The target is a DUF86 domain-containing protein from Betaproteobacteria.

Target sequence: MSNAKRCMHERPPILYLQDILEAGEAIQCYVADIDFDTFRSERLRQSAVIREFEIIGEAAGKLPQSLTSQFPDIAWREIKDFRNLLIHAYFGVDLLIVWNTIHDELPALLNAVRALLGKNDSREGSQN

Starting nanobody, numbered sequentially along the chain: EVQLVESGGGLVQAGGSLRLSCVASGITIEDDTLAWYRQPPGNERDWVATINPGGTNYADSVKGRFTVSRDNAKNTLYLQMNSLEPEDTATYYCWDLYEGIWGQGTLVTVSS

Co-folded model of the target and the binder:
């Protein structure tokens, strides 16, 4: 690795992790205590969720492989490109895809981000 | 200047043990996320283990055999490697999240 790369003012990866966590927790808040029928009927809530996923996708796309390789079961490439999937959502099927992503994929992503930030205290923290 | 310096590598027989150290200077490791990686000869650099105040995590290939730990007073990260196998032969690197820097590496060779 060259010192020249470090001198080019690369942003620390921790900032992108913090963006993902903040955006993902906001999504969870936006959909707390509602069901899919409610979600599909509320355009403002849909738009807020989609905006947060765009933030997540942009930040995830900037994470170095030194971070993403620690959680190979997370679909980092698909998270990065999720905005492009949403753009192709002309046919309405994307709302169910969005809803399923919130409930099936987002929790695992946030747990990985919390683990990388040292904020996941649900693990048993014994030393070996 | 911020530096990570690994040491403790060497030649060890299969089934043996080795402890690697990574001494940090210019940063304080106490609240950082620190990790070990390894690069087998002719291969990509692979993640091994991570430690931060929230706990530890390990690659599946080393679970139960390797233990990452730290000594905040010495500003040092450790990797205890037990039950070593020839597949563990690699250059081992430490890395930190806060600055995003790498050490220069220490070579571990496991002979059969």
């Amino acid at each position: 690795m060259s010192n020249a790369k470090r001198c080019m003012h690369e942003r620390p990866p921790i900032l992108y992790l913090q963006d993902i966590l903040e955006a993902g927790e906001a999504i969870q808040c936006y959909v707390a205590d509602i069901d899919f029928d409610t979600f599909r009927s509320e355009r403002l809530r849909q738009s807020a969720v989609i905006r947060e996923f765009e933030i997540i996708g942009e930040a995830a796309g900037k994470l170095p492989q030194s971070l993403t390789s620690q959680f190979p079961d997370i679909a980092w490439r698909e998270i990065k490109d999720f905005r492009n999937l949403l753009i192709h959502a002309y046919f309405g099927v994307d709302l169910l895809i969005v809803w399923n992503t919130i409930h099936d994929e987002l929790p695992a992503l946030l747990n990985a981000v919390r683990a990388l930030l040292g904020k996941n205290d649900s693990r048993e923290g014994s030393q070996n | 200047e911020v530096q990570l310096v690994e040491s403790g590598g060497g030649l060890v027989q299969a089934g043996g043990s080795l402890r690697l150290s990574c001494v940090a200077s210019g940063i304080t490791i106490e609240d950082d996320t620190l990790a070990w990686y390894r690069q087998p000869p002719g291969n990509e650099r692979d993640w091994v283990a991570t430690i931060n105040p929230g706990g530890t995590n390990y690659a599946d290939s080393v679970k139960g055999r390797f233990t990452v730990s730290r000594d905040n007073a010495k500003n040092t990260l450790y990797l205890q490697m037990n039950s070593l196998e020839p597949e563990d032969t690699a250059t081992y690197y430490c890395w930190d999240l806060y600055e995003g820097i790498w050490g220069q590496g220490t070579l571990v060779t496991v002979s059969s």

All structures here are computed, and every change in binding is a prediction rather than a measurement.

Trial 1 makes N52L+W95T+Y98M in the starting nanobody, and predicted affinity decreases sharply. In the starting design, N52 of CDR2 hydrogen-bonds to the backbone of target A115 and rests against target G118. In CDR3, W95 covers target S66 and L67, while Y98 only grazes target P12. The variant cannot be placed reliably on the target. Leucine has no side-chain hydrogen-bonding group and threonine is far smaller than tryptophan, so either loss could matter, but the trial does not separate the mutations.

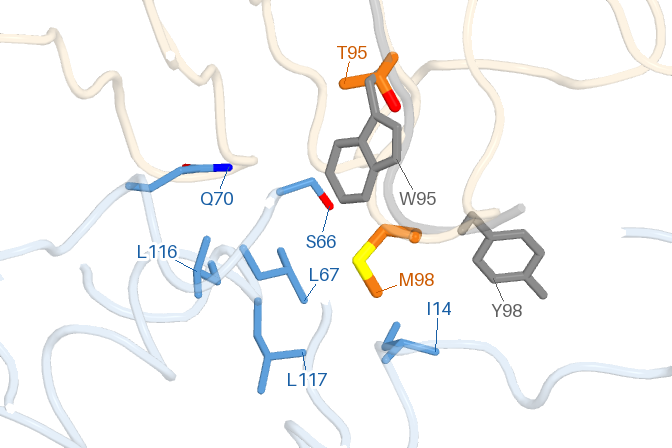
Y98M and W95T with the variant laid onto the earlier design's pose, near target I14, S66 and L67, with old side chains gray, new ones orange and target residues blue. Here and below, any dashes link polar atoms that lie close in one sampled model; the discussion ignores those that don't recur across predictions.

Trial 2 tries G54D+Y58V+I101L, again on the starting design, and brings a large decrease in predicted affinity. G54 of CDR2 lies at the fringe of target G118 and N120, and neither Y58 nor I101 keeps a steady contact with the target. No dependable binding arrangement emerges for the variant, and such sparse contacts do not explain why.

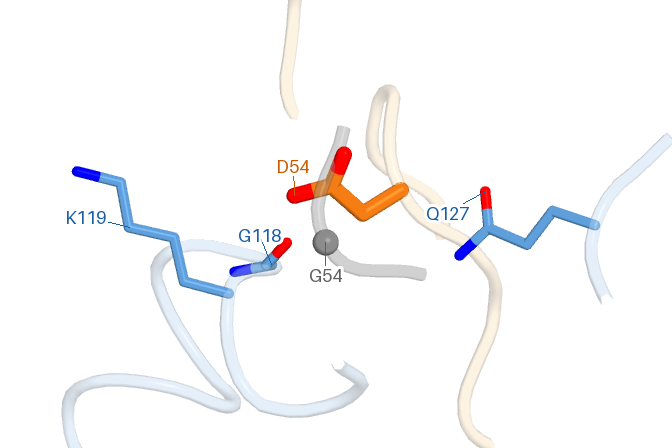
G54D beside target G118, K119 and Q127.

In trial 3, Y98L increases predicted affinity. The CDR3 tyrosine only brushes target P12, whereas leucine lightly touches both P12 and I14. A compact aliphatic side chain may suit this nonpolar edge better than a long ring ending in a hydroxyl, although the contacts remain faint. Y98L is carried forward in the best design so far.

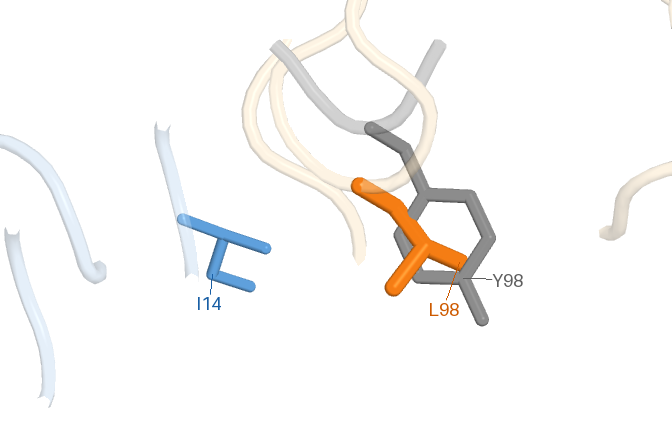
Y98L next to target I14.

Trial 4 adds N52R+L97M+G100Y, and predicted affinity decreases steeply. The mutations replace the asparagine that bonds to the target's A115 backbone, as well as the CDR3 leucine lying against target P13, I14 and L17. They also put a large ring at binder position 100, where glycine has no steady contact. The modelled complex is too uncertain to give new contacts. Any of these longer side chains could disturb a close fit.

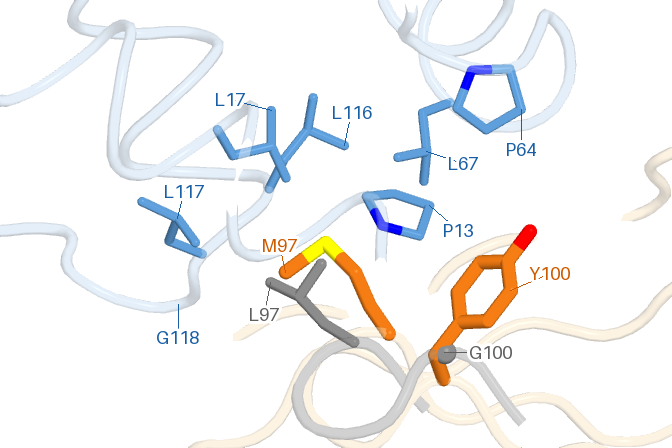
L97M and G100Y with target P13, L17, L67 and L116.

With T50R in trial 5, predicted affinity increases. T50 of CDR2 hydrogen-bonds to target Q70. Arginine keeps a bond to that residue and also lies against target F71 and L116. The gain probably comes from its reach, since it offers a polar tip to the glutamine and a long stem to the nonpolar neighbours. The best design so far now carries T50R+Y98L.

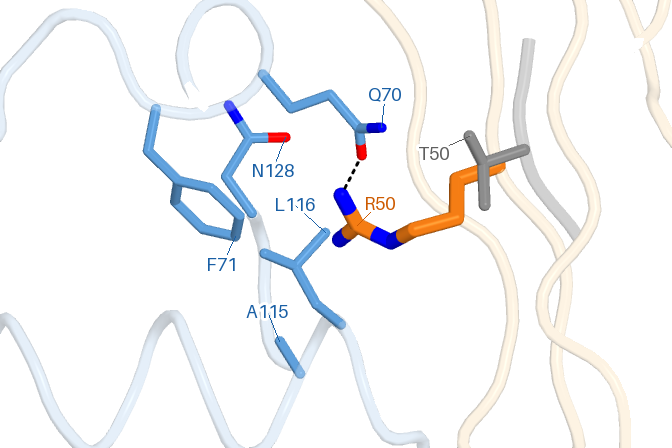
T50R among target Q70, F71, A115 and L116.

Trial 6 introduces N57R, which decreases predicted affinity. N57 of CDR2 makes only glancing contact with Q127 and N128 at the target's C-terminus, while arginine leans on N128 and hydrogen-bonds to it. Meanwhile binder R50 gains a bond to the backbone of target A115 but loses its contact with F71. A bond to a probably flexible chain end may be poor compensation for that loss, and the nearby arginines may also repel each other. The mutation is not kept.

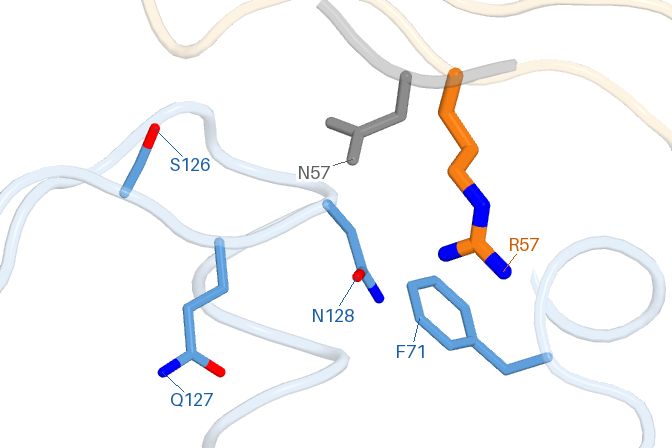
N57R with target F71, Q127 and N128.

Trial 7 tests N52F alone, and the decrease in predicted affinity is large. The asparagine's bond to the backbone of target A115 is impossible for phenylalanine, and the variant finds no well-defined position on the target. Target A115 and G118 lie around the end of a helix, where exposed backbone groups suit a small polar partner. Needing such a partner would also fit the results for the variants containing N52L and N52R.

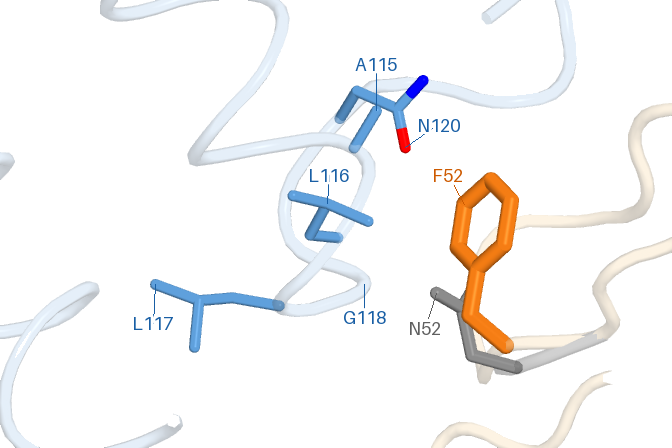
N52F with the variant laid onto the earlier design's pose, beside target A115, L116 and G118.

Trial 8 combines N57S+Y58D+L97R, and predicted affinity decreases greatly. The nanobody docks in a different pose. Binder L97 had been lying against target P13, I14, L17 and L67, whereas R97 forms salt bridges with target E78 and E105. Binder S57 bonds to target D104 instead of skimming the C-terminus, and position 58 still has no steady partner. A charge at 97 plausibly cannot sit in the original hydrophobic patch, though the other mutations may contribute. New salt bridges do not by themselves make a better design.

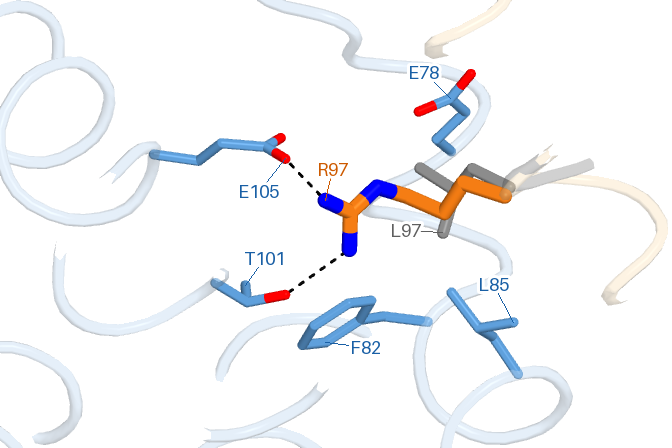
L97R with the old binder laid onto the new pose, near target E78, F82 and E105.

For T56Y+N57K+L98T in trial 9, predicted affinity again decreases by a wide margin. T56 of CDR2 has no steady contact, N57 just reaches the target's tail, and L98 lightly meets target P12 and I14. The variant's placement is unreliable. Threonine gives up some nonpolar surface at binder position 98, but these weak contacts do not account for so large an effect.

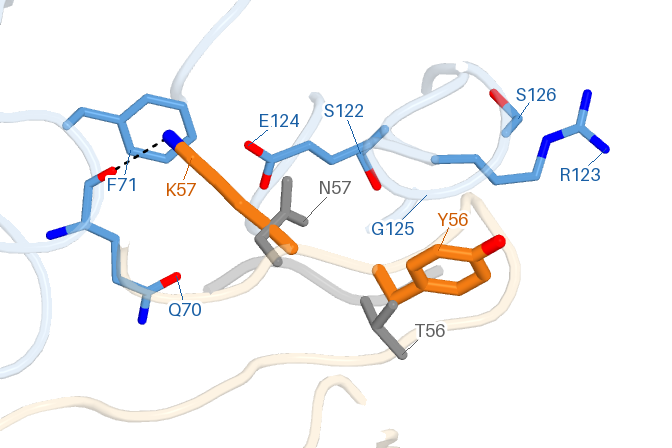
T56Y and N57K with target Q70, F71 and the stretch from S122 to S126.

G54S, in trial 10, leaves predicted affinity essentially unchanged. Where the binder's glycine hardly reaches target G118 and N120, serine hydrogen-bonds to the backbone of both and sits against G118. Bonds to an exposed loop may only repay the cost of displacing water and ordering the chain. The best design so far keeps G54.

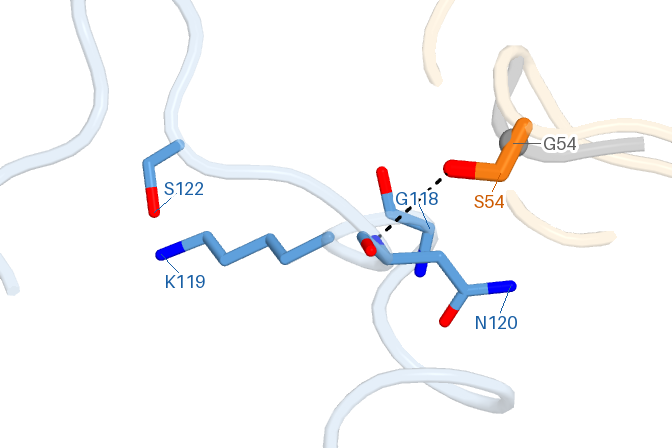
G54S alongside target G118, K119 and N120.

Trial 11 makes T33V+R50S+G55F, with a marked decrease in predicted affinity. T33 of CDR1 hydrogen-bonds to the backbone of target L116, and valine has a similar shape but lacks the hydroxyl. Serine is too short to reproduce binder R50's span across target Q70, F71 and L116. Phenylalanine adds bulk at a CDR2 glycine with no steady contact. With no credible complex for the variant, the blame cannot be assigned to one mutation.

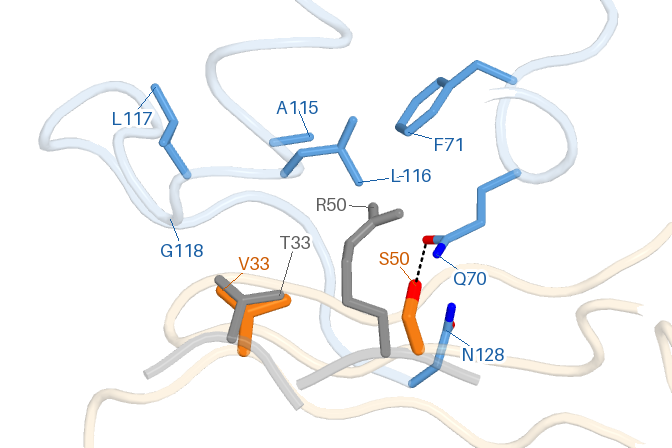
R50S and T33V near target Q70, F71 and L116.

Trial 12 applies R50T+N57R+G100D, and predicted affinity increases. The pose shifts. Binder position 50 returns to threonine, retaining a bond to target Q70 but giving up F71 and L116. Binder R57 now bonds to Q70 and lies against F71, in place of the asparagine's faint contact with the tail. In CDR3, D100 settles against target P13, which glycine only grazed.

N57R decreased predicted affinity when R50 was present, so the Q70 and F71 site may accommodate one arginine, from either position, better than a pair. G100D arrives at the same time, however, and its share is unknown. All these mutations are kept, so the best design so far differs from the start by N57R+Y98L+G100D.

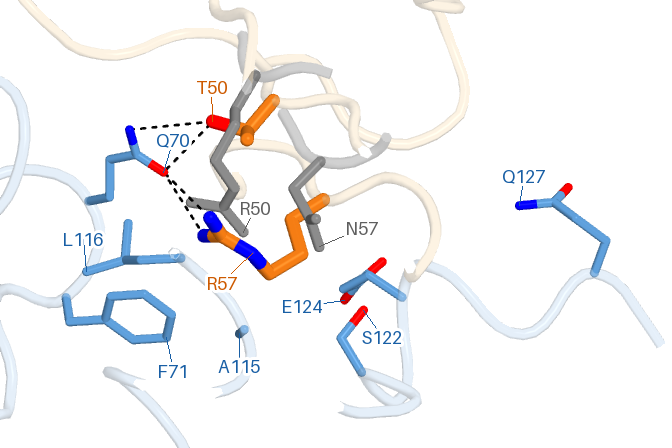
R50T and N57R around target Q70, F71 and L116.

Trial 13 is L97Q, and predicted affinity decreases strongly. Leucine contacts target P13, I14, L17 and L67, but glutamine holds on to L67 alone. Binder T33 also loses its bond to the backbone of target L116, and binder D100 loses target P13. A polar amide appears ill suited to this hydrophobic patch, and the disturbance spreads to other parts of the interface.

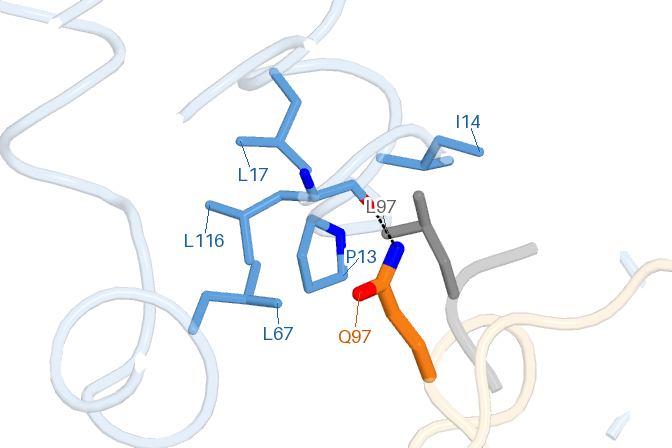
L97Q with target P13, I14, L17 and L67.

In trial 14, predicted affinity decreases with L97I, though less severely. Isoleucine likewise retains only target L67, and the pose shifts. Binder T33 now rests on target L116, binder W95 reaches target P64, and binder L98 forms a backbone-to-backbone hydrogen bond with target I14, yet these gains do not make up the difference. Isoleucine is about as hydrophobic as leucine but branches closer to the backbone, which suggests that shape matters here as well. L97 stays.

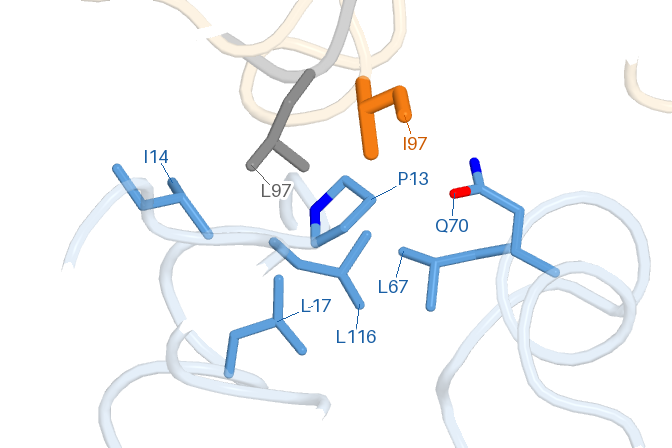
L97I with target P13, I14, L17 and L67.

Trial 15 brings in A35E+R57F+D100F, and predicted affinity decreases heavily. A35 of CDR1 just touches target Q70, so glutamate may push a larger, charged group into a tight space. Phenylalanine at binder position 57 could in principle meet target F71 but cannot replace the arginine's bond to Q70, and the ring at 100 replaces the aspartate beside target P13. The variant has no trustworthy docked structure, leaving these explanations untested.

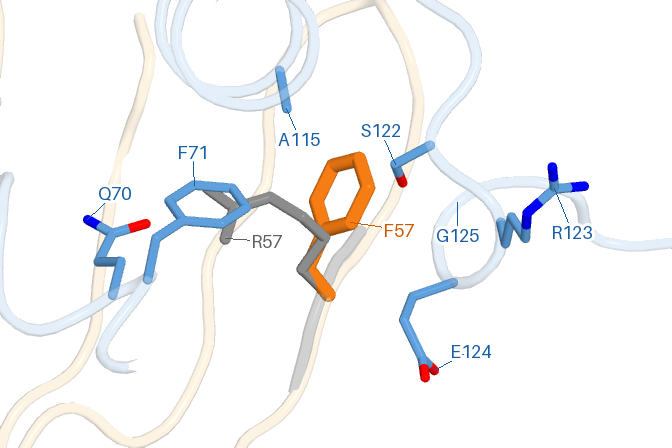
R57F with the variant laid onto the earlier design's pose, near target Q70, F71 and A115.

Trial 16 makes G54T+R57N+D100A, giving a large decrease in predicted affinity. It removes the arginine that engages target Q70 and F71, trims the side chain against target P13, and places a branched residue near target G118 and N120. Its position on the target is unresolved. The design from trial 3 also has T50 and N57 and does not suffer this way, so losing the arginine is unlikely to be the whole explanation.

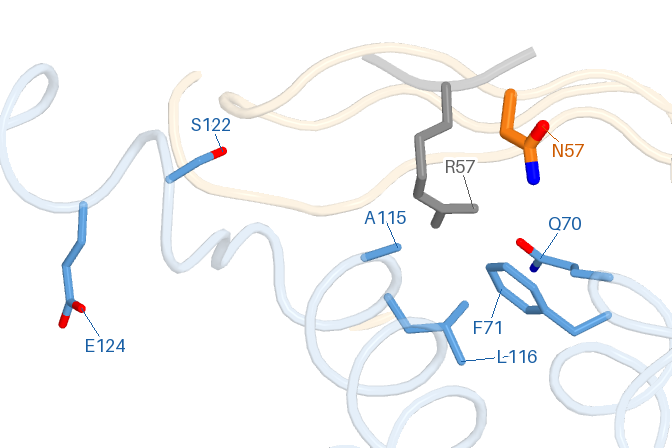
R57N near target Q70, F71 and L116.

The best design overall is the one from trial 12, with N57R+Y98L+G100D relative to the start. Its predicted affinity is much higher than the starting nanobody's, and its interface is modelled with confidence.

Final sequence: EVQLVESGGGLVQAGGSLRLSCVASGITIEDDTLAWYRQPPGNERDWVATINPGGTRYADSVKGRFTVSRDNAKNTLYLQMNSLEPEDTATYYCWDLLEDIWGQGTLVTVSS

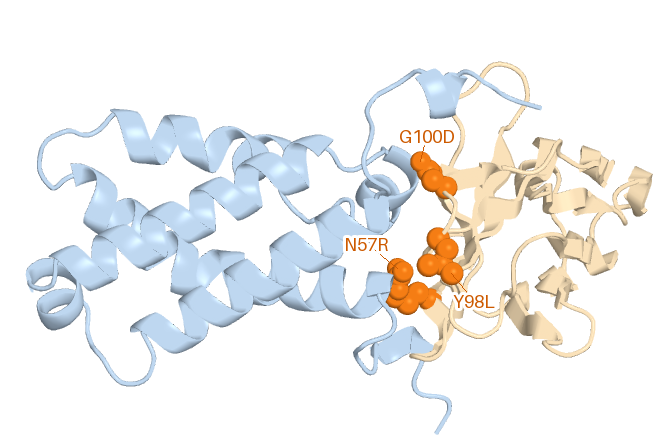
The whole final complex, with the target pale blue, the binder pale orange and the side chains that differ from the start as orange spheres.

Against this target, the predictions favor leucine at binder position 97, filling the hydrophobic patch of target P13, I14, L17 and L67. At its edge they prefer leucine to tyrosine at 98, and they accept aspartate at 100, whose individual contribution is unresolved. Binder W95 covers target S66 and L67, and the framework residues Y37, W47 and W102 lie along target S66 and Q70, although none of these aromatics is tested alone.

Target Q70 draws hydrogen bonds from binder Y37, T50 and R57. The predictions favor a single arginine that reaches both Q70 and F71, with R57 beside T50 in the best design. They also favor keeping small polar side chains at binder N52 and, less certainly, T33, to bond with the backbone of target A115 and L116.

The changes to avoid, by these predictions, are a polar, charged or beta-branched residue at 97, a bulky replacement for N52, and arginines at both 50 and 57. Extra hydrogen bonds to the target's C-terminal tail bring no predicted gain in these trials.